The target is a PepSY-like domain-containing protein from Chitinophagaceae.

Target sequence: MKKIIIGLCLLSATTMMYAKDLKTRYTPEKNVPMSVKERFHRDYPDASAIHWKYNDGRWDASFRKMDGNIEMTSCYDAKGHHIDSRVPIAGTAVPDKVMHRLNEKYAGRYAHRYTKIERPMKRDLYQVKVKEQGAYRNLYLDKRGHERDYASR

Starting binder: SRRDLVDEIFDIFAEVWQDIEDDVDDDDDDEDGEEAVGELLRRFKARVLQSPSALPPSVVRALLRALRKAKNVEDAGDLAYDFREEVSD

The two are predicted to dock like this:
Amino acid sequence: MKKIIIGLCLLSATTMMYAKDLKTRYTPEKNVPMSVKERFHRDYPDASAIHWKYNDGRWDASFRKMDGNIEMTSCYDAKGHHIDSRVPIAGTAVPDKVMHRLNEKYAGRYAHRYTKIERPMKRDLYQVKVKEQGAYRNLYLDKRGHERDYASR
Amino acid sequence: SRRDLVDEIFDIFAEVWQDIEDDVDDDDDDEDGEEAVGELLRRFKARVLQSPSALPPSVVRALLRALRKAKNVEDAGDLAYDFREEVSD
């Protein structure tokens, strides 16, 4: 008597894109510095579905990589320098020491959605939302499970 | 362009840096930091010499000078990152 109903959720792509534009202010590509666009396409020559945002002197490219299997964000300064890339990752890809620290200090009080922050010439960080004193905040851990300061955007 | 050549210097450094960082054992990367920096600089210099581009020697030398005080690979990465910001002004 159980039926798995795989309902095709026919959310109009146009409607979802329009609602997203209303909540997230995208920057037209023509307003992105050429140096930023040139660096981005060098870094990600196969990127698709590219959308740009401007935040306080920095440009974020949101895009799909590897035939749409990975959706990520890459951030650049006005001179076209790569600042970081934010990559959603599975829990199995999170270093064991990071998971140990999360479970030691935040057992049951963290979201099971993980973001890897990749930076040129700097160690990777792992971002997780944790609940502290009734409020959520971003926690940033290095691969050894040590907490680091990092500016969220 | 000159900007592209400076970018190549830092791209070379970042590649070598990442290779060494990937090879460092999590338990060992605190101990022999100066030895790892030495290897980093040796590989970086070799890669610069292999480049077919006319990389600006003054920028390479200034980067190497900024890295002389690096205590470990992480510190070297931070110093190179800061130097990149200075040169780009």

All structures and binding outcomes here are computed predictions, and none comes from an assay.

The first variant changes the binder from D to L at position 27, G to D at 77 and D to L at 89. It is predicted to fall far below the starting design, which remains the running best. No reliable bound structure emerges. The leucines remove two loop acids that paired with the target's K97 and K79, while helix 4 gains a charge beside the target's greasy M121.

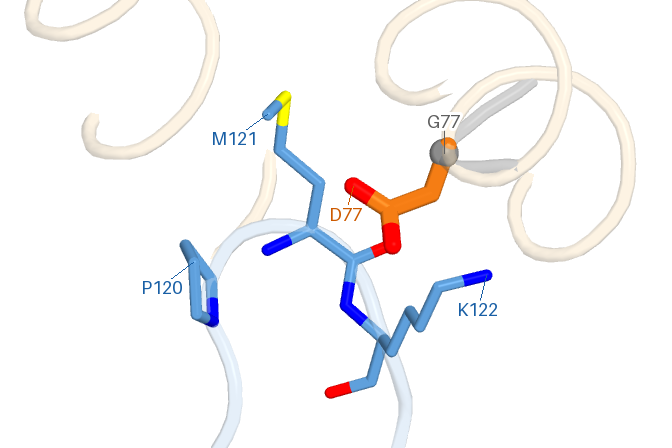
G to D at position 77, overlaid on the earlier pose near target P120, M121 and K122, with the old side chain gray, the new one orange and target residues blue. Only one of the repeated predictions is pictured each time, with dashes for its possible hydrogen bonds; some don't hold up in repeat predictions, and the text doesn't count them.

With F to M at position 13, D to E at 32, G to Q at 33 and E to D at 85, predicted affinity seems higher. All four carry forward. Binder M13 still rests against target M121. In helix 4, the shorter D85 keeps a hydrogen bond to target H81 and adds a backbone one with K79, though it remains near the like-charged D77. Positions 32 and 33 make no lasting contact, but binder D26 gains a salt bridge to target R144. No single substitution can take the credit.

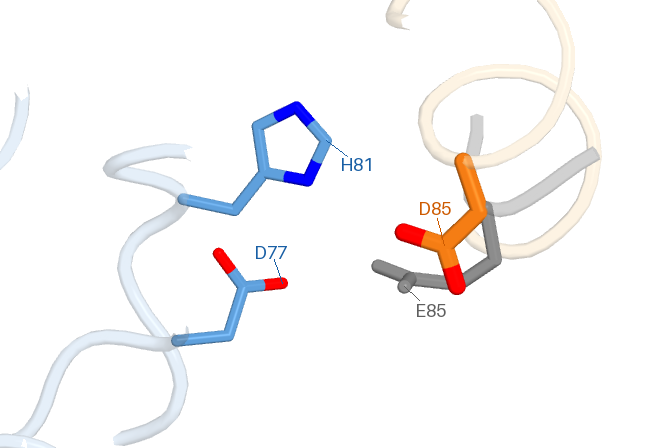
E to D at position 85, with target D77 and H81.

Next come R to Q at position 3, D to N at 78 and S to A at 88. This binder is predicted to bind more weakly than the running best. Position 3 loses its hydrogen bond to the target's K79 backbone, and position 88 its bond to target H81. In helix 4, N78 offers target K122 only a neutral hydrogen bond in place of a salt bridge. These small polar losses plausibly add up.

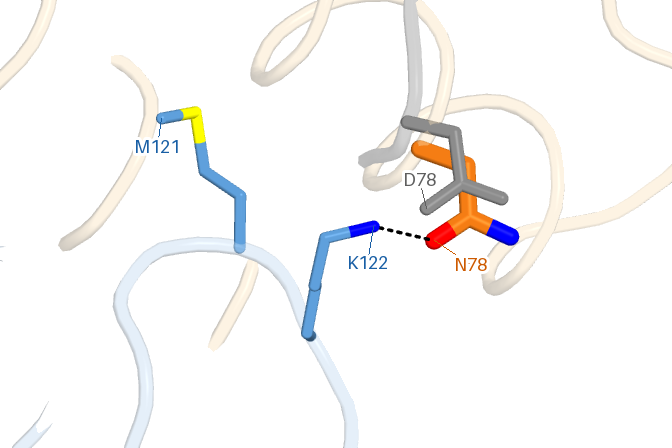
D to N at position 78, with target M121 and K122.

In the variant with W to Q at position 17, E to D at 21 and Y to L at 81, the modelled hold on the target is much weaker. Helix 1's W17 lay across target M121, K122 and R123, whereas Q17 reaches only M121. The shorter D21 loses salt bridges to target R123 and K143. Binder L81 preserves the tyrosine's packing, so helix 1 is the likelier source of trouble.

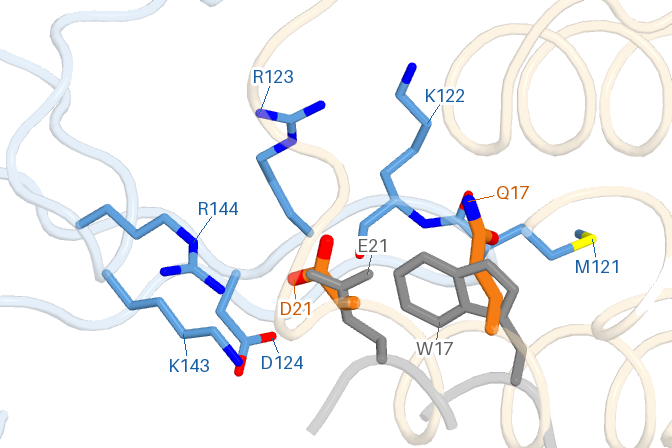
E to D at position 21 and W to Q at 17, with target M121, K122, R123 and K143.

The next set is R to L at position 3, A to V at 14, D to A at 26 and E to D at 74. It is predicted to underperform the running best badly, and cannot be placed reliably on the target. Binder A26 cannot bridge to target R144, D74 may be too short for target R123 and R148, and V14 may crowd target P120 and M121.

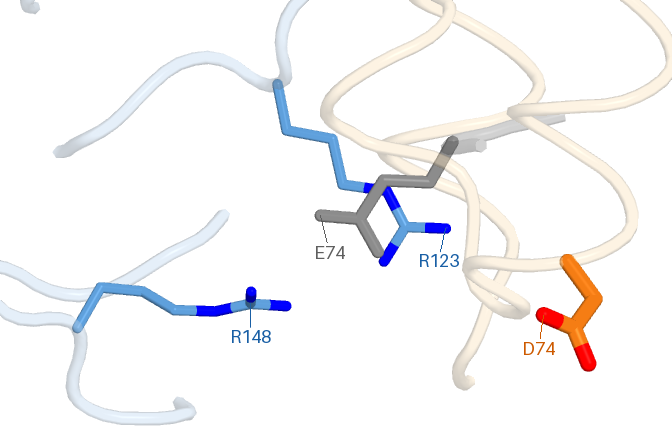
E to D at position 74, overlaid on the earlier pose near target R123 and R148.

Changing D to E at position 11, D to L at 22 and Y to K at 81 appears to leave predicted affinity much lower. The bound arrangement is uncertain. Binder Y81 lay against target M121 and K122, so a lysine there would put like charges together. The substitutions also lengthen the acid facing target R39 and remove one near target K143.

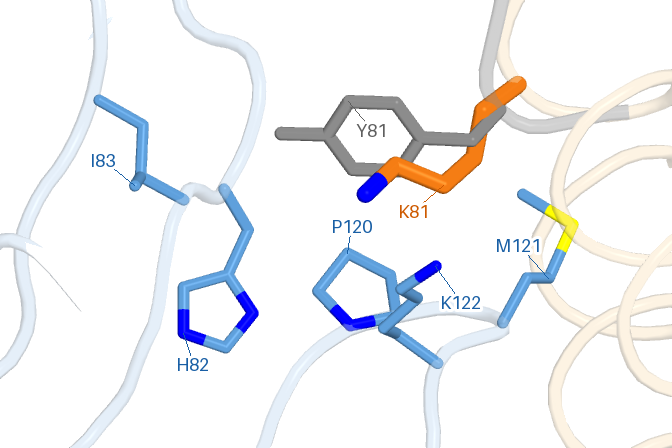
Y to K at position 81, with target P120, M121 and K122.

Now take D to Q at position 11, Q to H at 18, D to Y at 26 and E to S at 74. This binder is expected to bind more weakly than the running best. Binder H18 gains hydrogen bonds to the target's R119 and P120 backbone, and the loop's Y26 lies against target R123 and R144. However, positions 11, 26 and 74 all give up salt bridges to target arginines, which probably outweighs the gains.

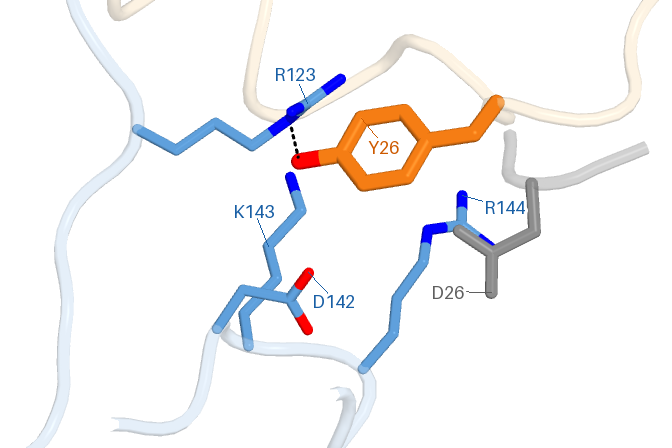
D to Y at position 26, with the old binder overlaid on the new pose near target R123 and R144.

With A to G at position 14, Q to L at 18, Y to F at 81 and R to L at 84, the computed grip is far weaker. Binder F81 shifts from target M121 and K122 to P120, and L84 loses the arginine's contacts with target H81 and H82. Binder G14 only grazes the target and L18 has no steady partner. New packing by binder F10 apparently cannot compensate.

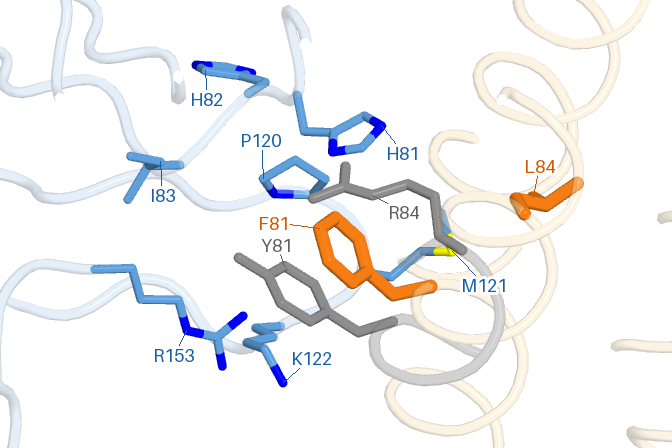
Y to F at position 81 and R to L at 84, with target H81, H82, P120, M121 and K122.

Another set combines R to E at position 3, E to R at 21 and D to E at 26. Its predicted standing is far below the running best. Binder R21 pairs with target D124 but abandons R123 and K143. Binder E26 still touches target R144 without the salt bridge, and E3 loses the hydrogen bond to target K79. Placing an arginine in such a basic patch looks costly.

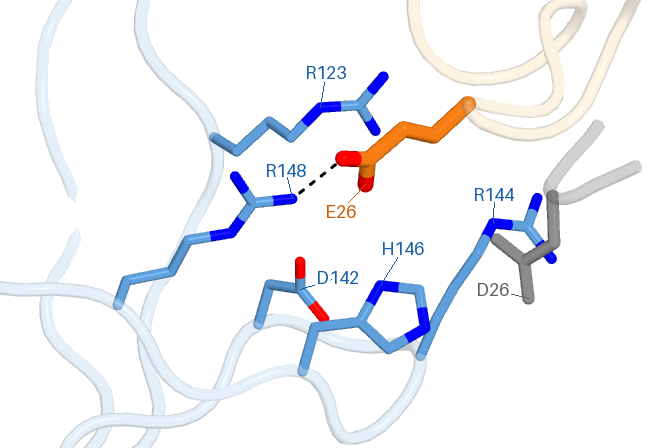
D to E at position 26, with the old binder overlaid on the new pose near target R123, R144 and R148.

It would seem that E to D at position 8, W to Y at 17 and G to E at 38 raise predicted affinity. This becomes the running best. Binder Y17 keeps a ring against target M121 and K122, though it no longer reaches R123. The acids of helix 1 change partners: D8 and D11 take over target R42 from D4 and D7, and D7 pairs with target R39. Binder A14 settles against target P120, while binder E38 makes no lasting contact. A better-seated helix 1 may explain the gain.

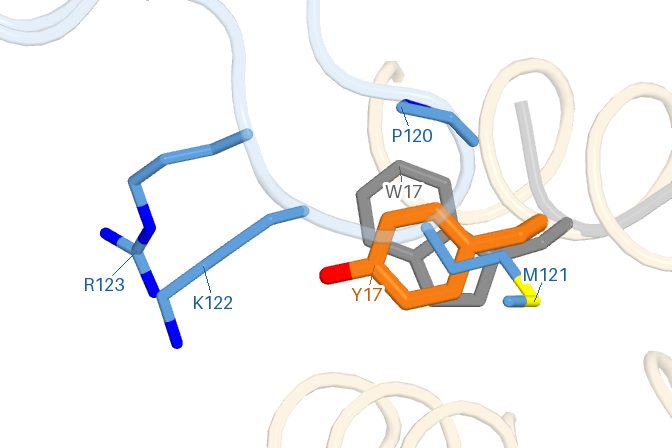
W to Y at position 17, with target P120, M121, K122 and R123.

The following variant has D to N at position 4, D to P at 22, Y to Q at 81 and R to Q at 84. It is predicted to bind less strongly than the running best. Binder N4 changes little, but P22 loses both a salt bridge and a backbone hydrogen bond to target K143. Binder Q81 trades packing against target M121 for a hydrogen bond to K122, and Q84 loses the bond to the target's H82 backbone.

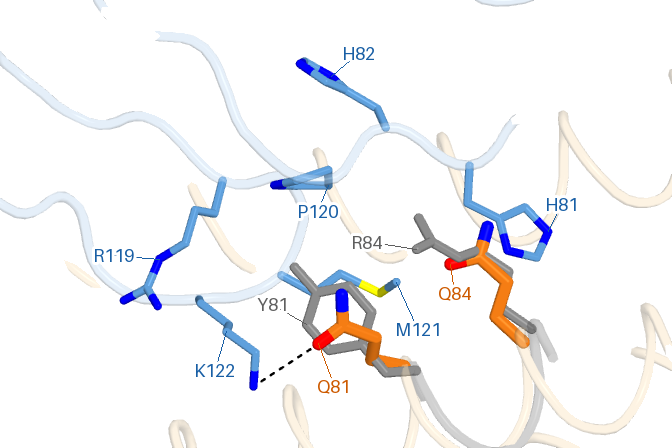
Y to Q at position 81 and R to Q at 84, with target H81, H82, M121 and K122.

In the variant with F to Y at position 10, D to E at 11 and Y to E at 81, the modelled hold is much weaker. Binder Y10 still just brushes target M121, E11 keeps both arginine partners, and E81 even adds a salt bridge to target K122. Hydrogen bonds to the target's M121 and H82 backbone disappear, as does binder D7's bridge to target R39. The contacts hardly explain so large a drop, though a carboxylate may sit poorly against methionine.

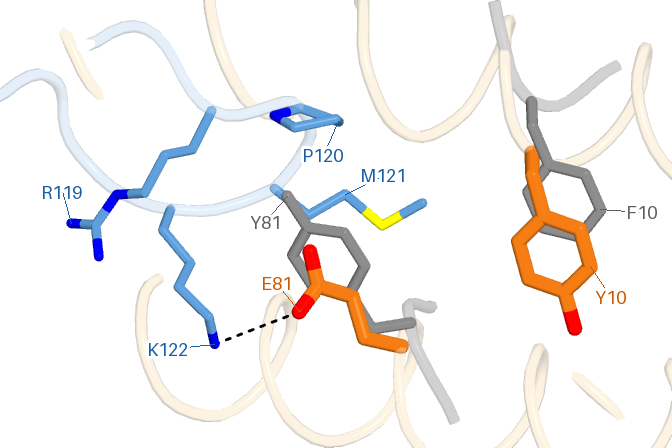
Y to E at position 81 and F to Y at 10, with target P120, M121 and K122.

The set Q to K at position 18, K to A at 45 and Y to L at 81 is predicted to outperform the running best, and replaces it. On helix 1, K18 keeps hydrogen bonds to the target's R119 and K122 backbone and adds a salt bridge to D124, an acid in an otherwise basic stretch. Binder L81 nestles against target M121 and K122, and position 45 has no steady partner. The new bridge is a plausible contributor, though it is not tested alone. L81 also appears in an earlier, much weaker variant, so it guarantees nothing by itself.

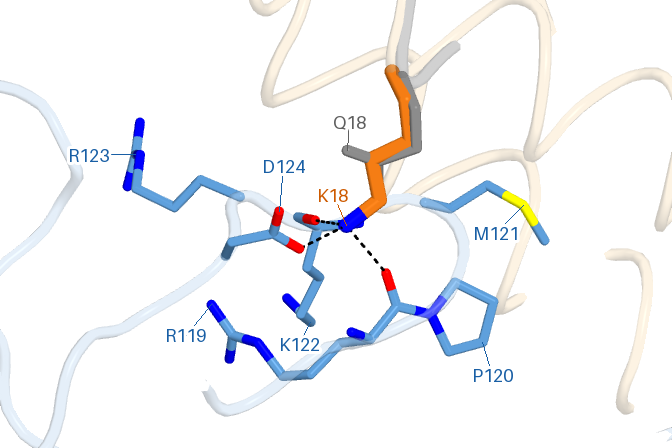
Q to K at position 18, with target R119, K122 and D124.

Substituting R to I at position 3, E to Q at 74, A to Y at 80 and D to R at 89 appears to lower predicted affinity sharply. Binder Q74 still touches target R123 but cannot form a salt bridge, and positions 3 and 89 lose their faint contacts. Binder Y80 stays against target M121, but its bulk may shift the helices, since binder D7, A14 and L81 each lose a contact.

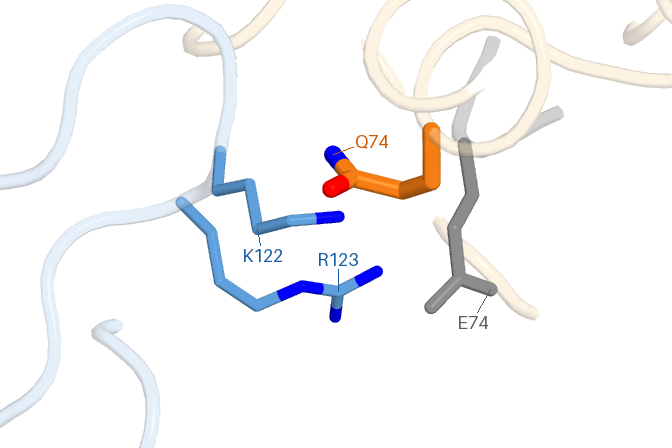
E to Q at position 74, with target K122 and R123.

Next are Y to S at position 17, G to R at 77 and D to T at 89. This binder is predicted to bind far more weakly than the running best, with no dependable placement. Binder S17 removes the ring covering target M121 and K122, and R77 brings a long, positive side chain to where only a glycine sat beside M121. Position 89 had little contact to lose.

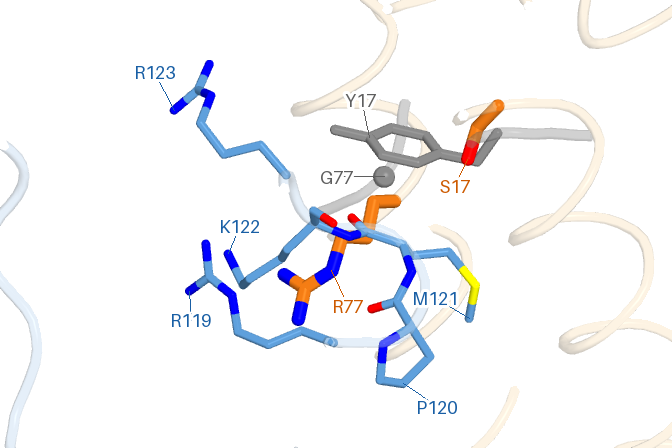
G to R at position 77 and Y to S at 17, overlaid on the earlier pose near target M121, K122 and R123.

With D to K at position 7, D to W at 8, A to V at 14 and D to W at 78, the computed hold is much weaker. The complex is too uncertain to read. The replaced aspartates paired with target R39, R42 and K122, and binder K7 would probably repel R39. Valine again adds bulk beside target P120.

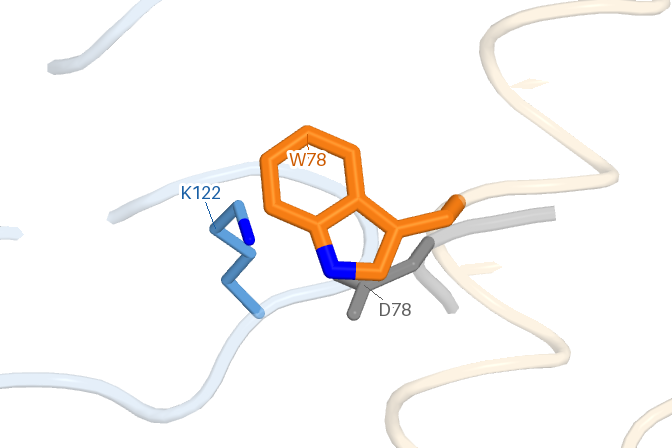
D to W at position 78, overlaid on the earlier pose near target K122.

Consider D to Y at position 7, A to F at 14, Y to L at 17 and V to E at 24. This set is predicted to trail the running best by a wide margin, and yields no trustworthy complex. Binder Y7 forfeits the bridge to target R39, F14 may not fit against target P120, and L17 lacks the ring. Position 24 bonded to target R144 through the backbone, so its part is unclear.

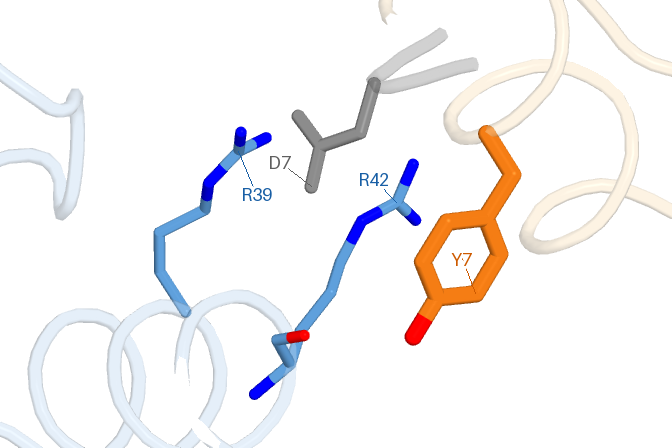
D to Y at position 7, overlaid on the earlier pose near target R39 and R42.

Changing Y to Q at position 17, D to Q at 22 and D to P at 26 seems to leave predicted affinity far lower. No convincing binding mode appears. The ring against target M121 and K122 is gone, along with the acids that paired with target K143, R123 and R148, so packing and charge complementarity probably suffer together.

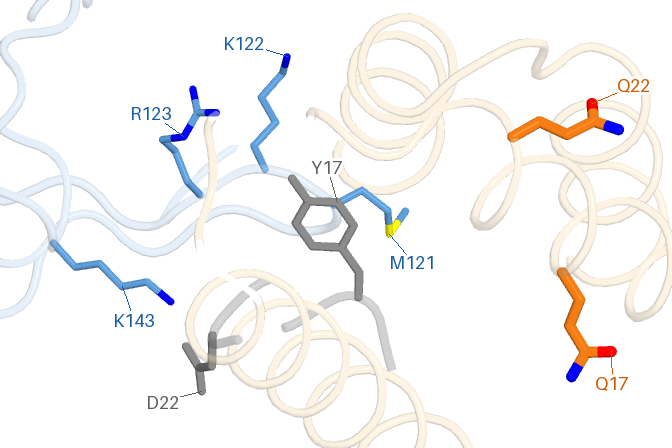
Y to Q at position 17 and D to Q at 22, overlaid on the earlier pose near target M121, K122, R123 and K143.

The overall best is the variant that introduced K18, A45 and L81. It also carries D8, M13, Y17, E32, Q33, E38 and D85 from earlier gains. It is predicted to bind far better than the starting design, with a confidently modelled interface.

Final binder: SRRDLVDDIFDIMAEVYKDIEDDVDDDDDDEEQEEAVEELLRRFAARVLQSPSALPPSVVRALLRALRKAKNVEDAGDLALDFRDEVSD

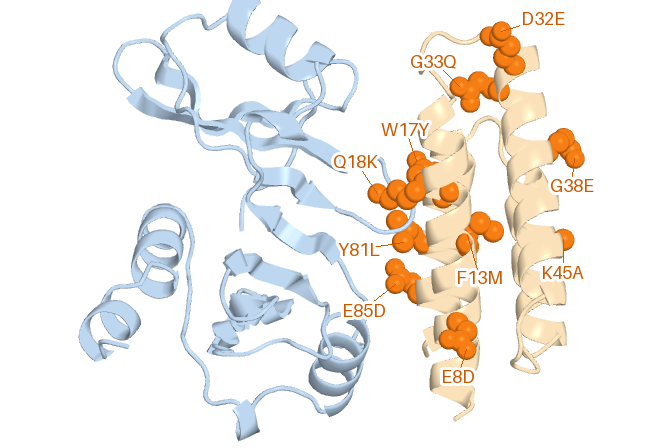
The final complex, with the target pale blue, the binder pale orange and side chains that differ from the start as orange spheres.

The predictions favor a nonpolar patch around the target's P120, M121 and K122, built from binder M13, A14, Y17, A80 and L81. Position 17 does best with an aromatic ring and position 81 with leucine or tyrosine, while 14, 77 and 80 do best with their original small residues.

Around that patch, the predictions favor acids facing the target's basic residues: binder D7, D8 and D11 for R39 and R42, E21 and D22 for K143, D26 and E74 for R123, D26 also for R148, and D78 for K122. Binder K18 supplies a positive partner for target D124, and binder R84, D85 and S88 hydrogen-bond around target H81 and H82.

The predictions argue against removing or reversing those acidic charges, putting a charge at 77 or 81, and changing the length of the acids at 11, 21, 26 or 74. Because every variant combines substitutions, these preferences are inferences from patterns rather than isolated effects.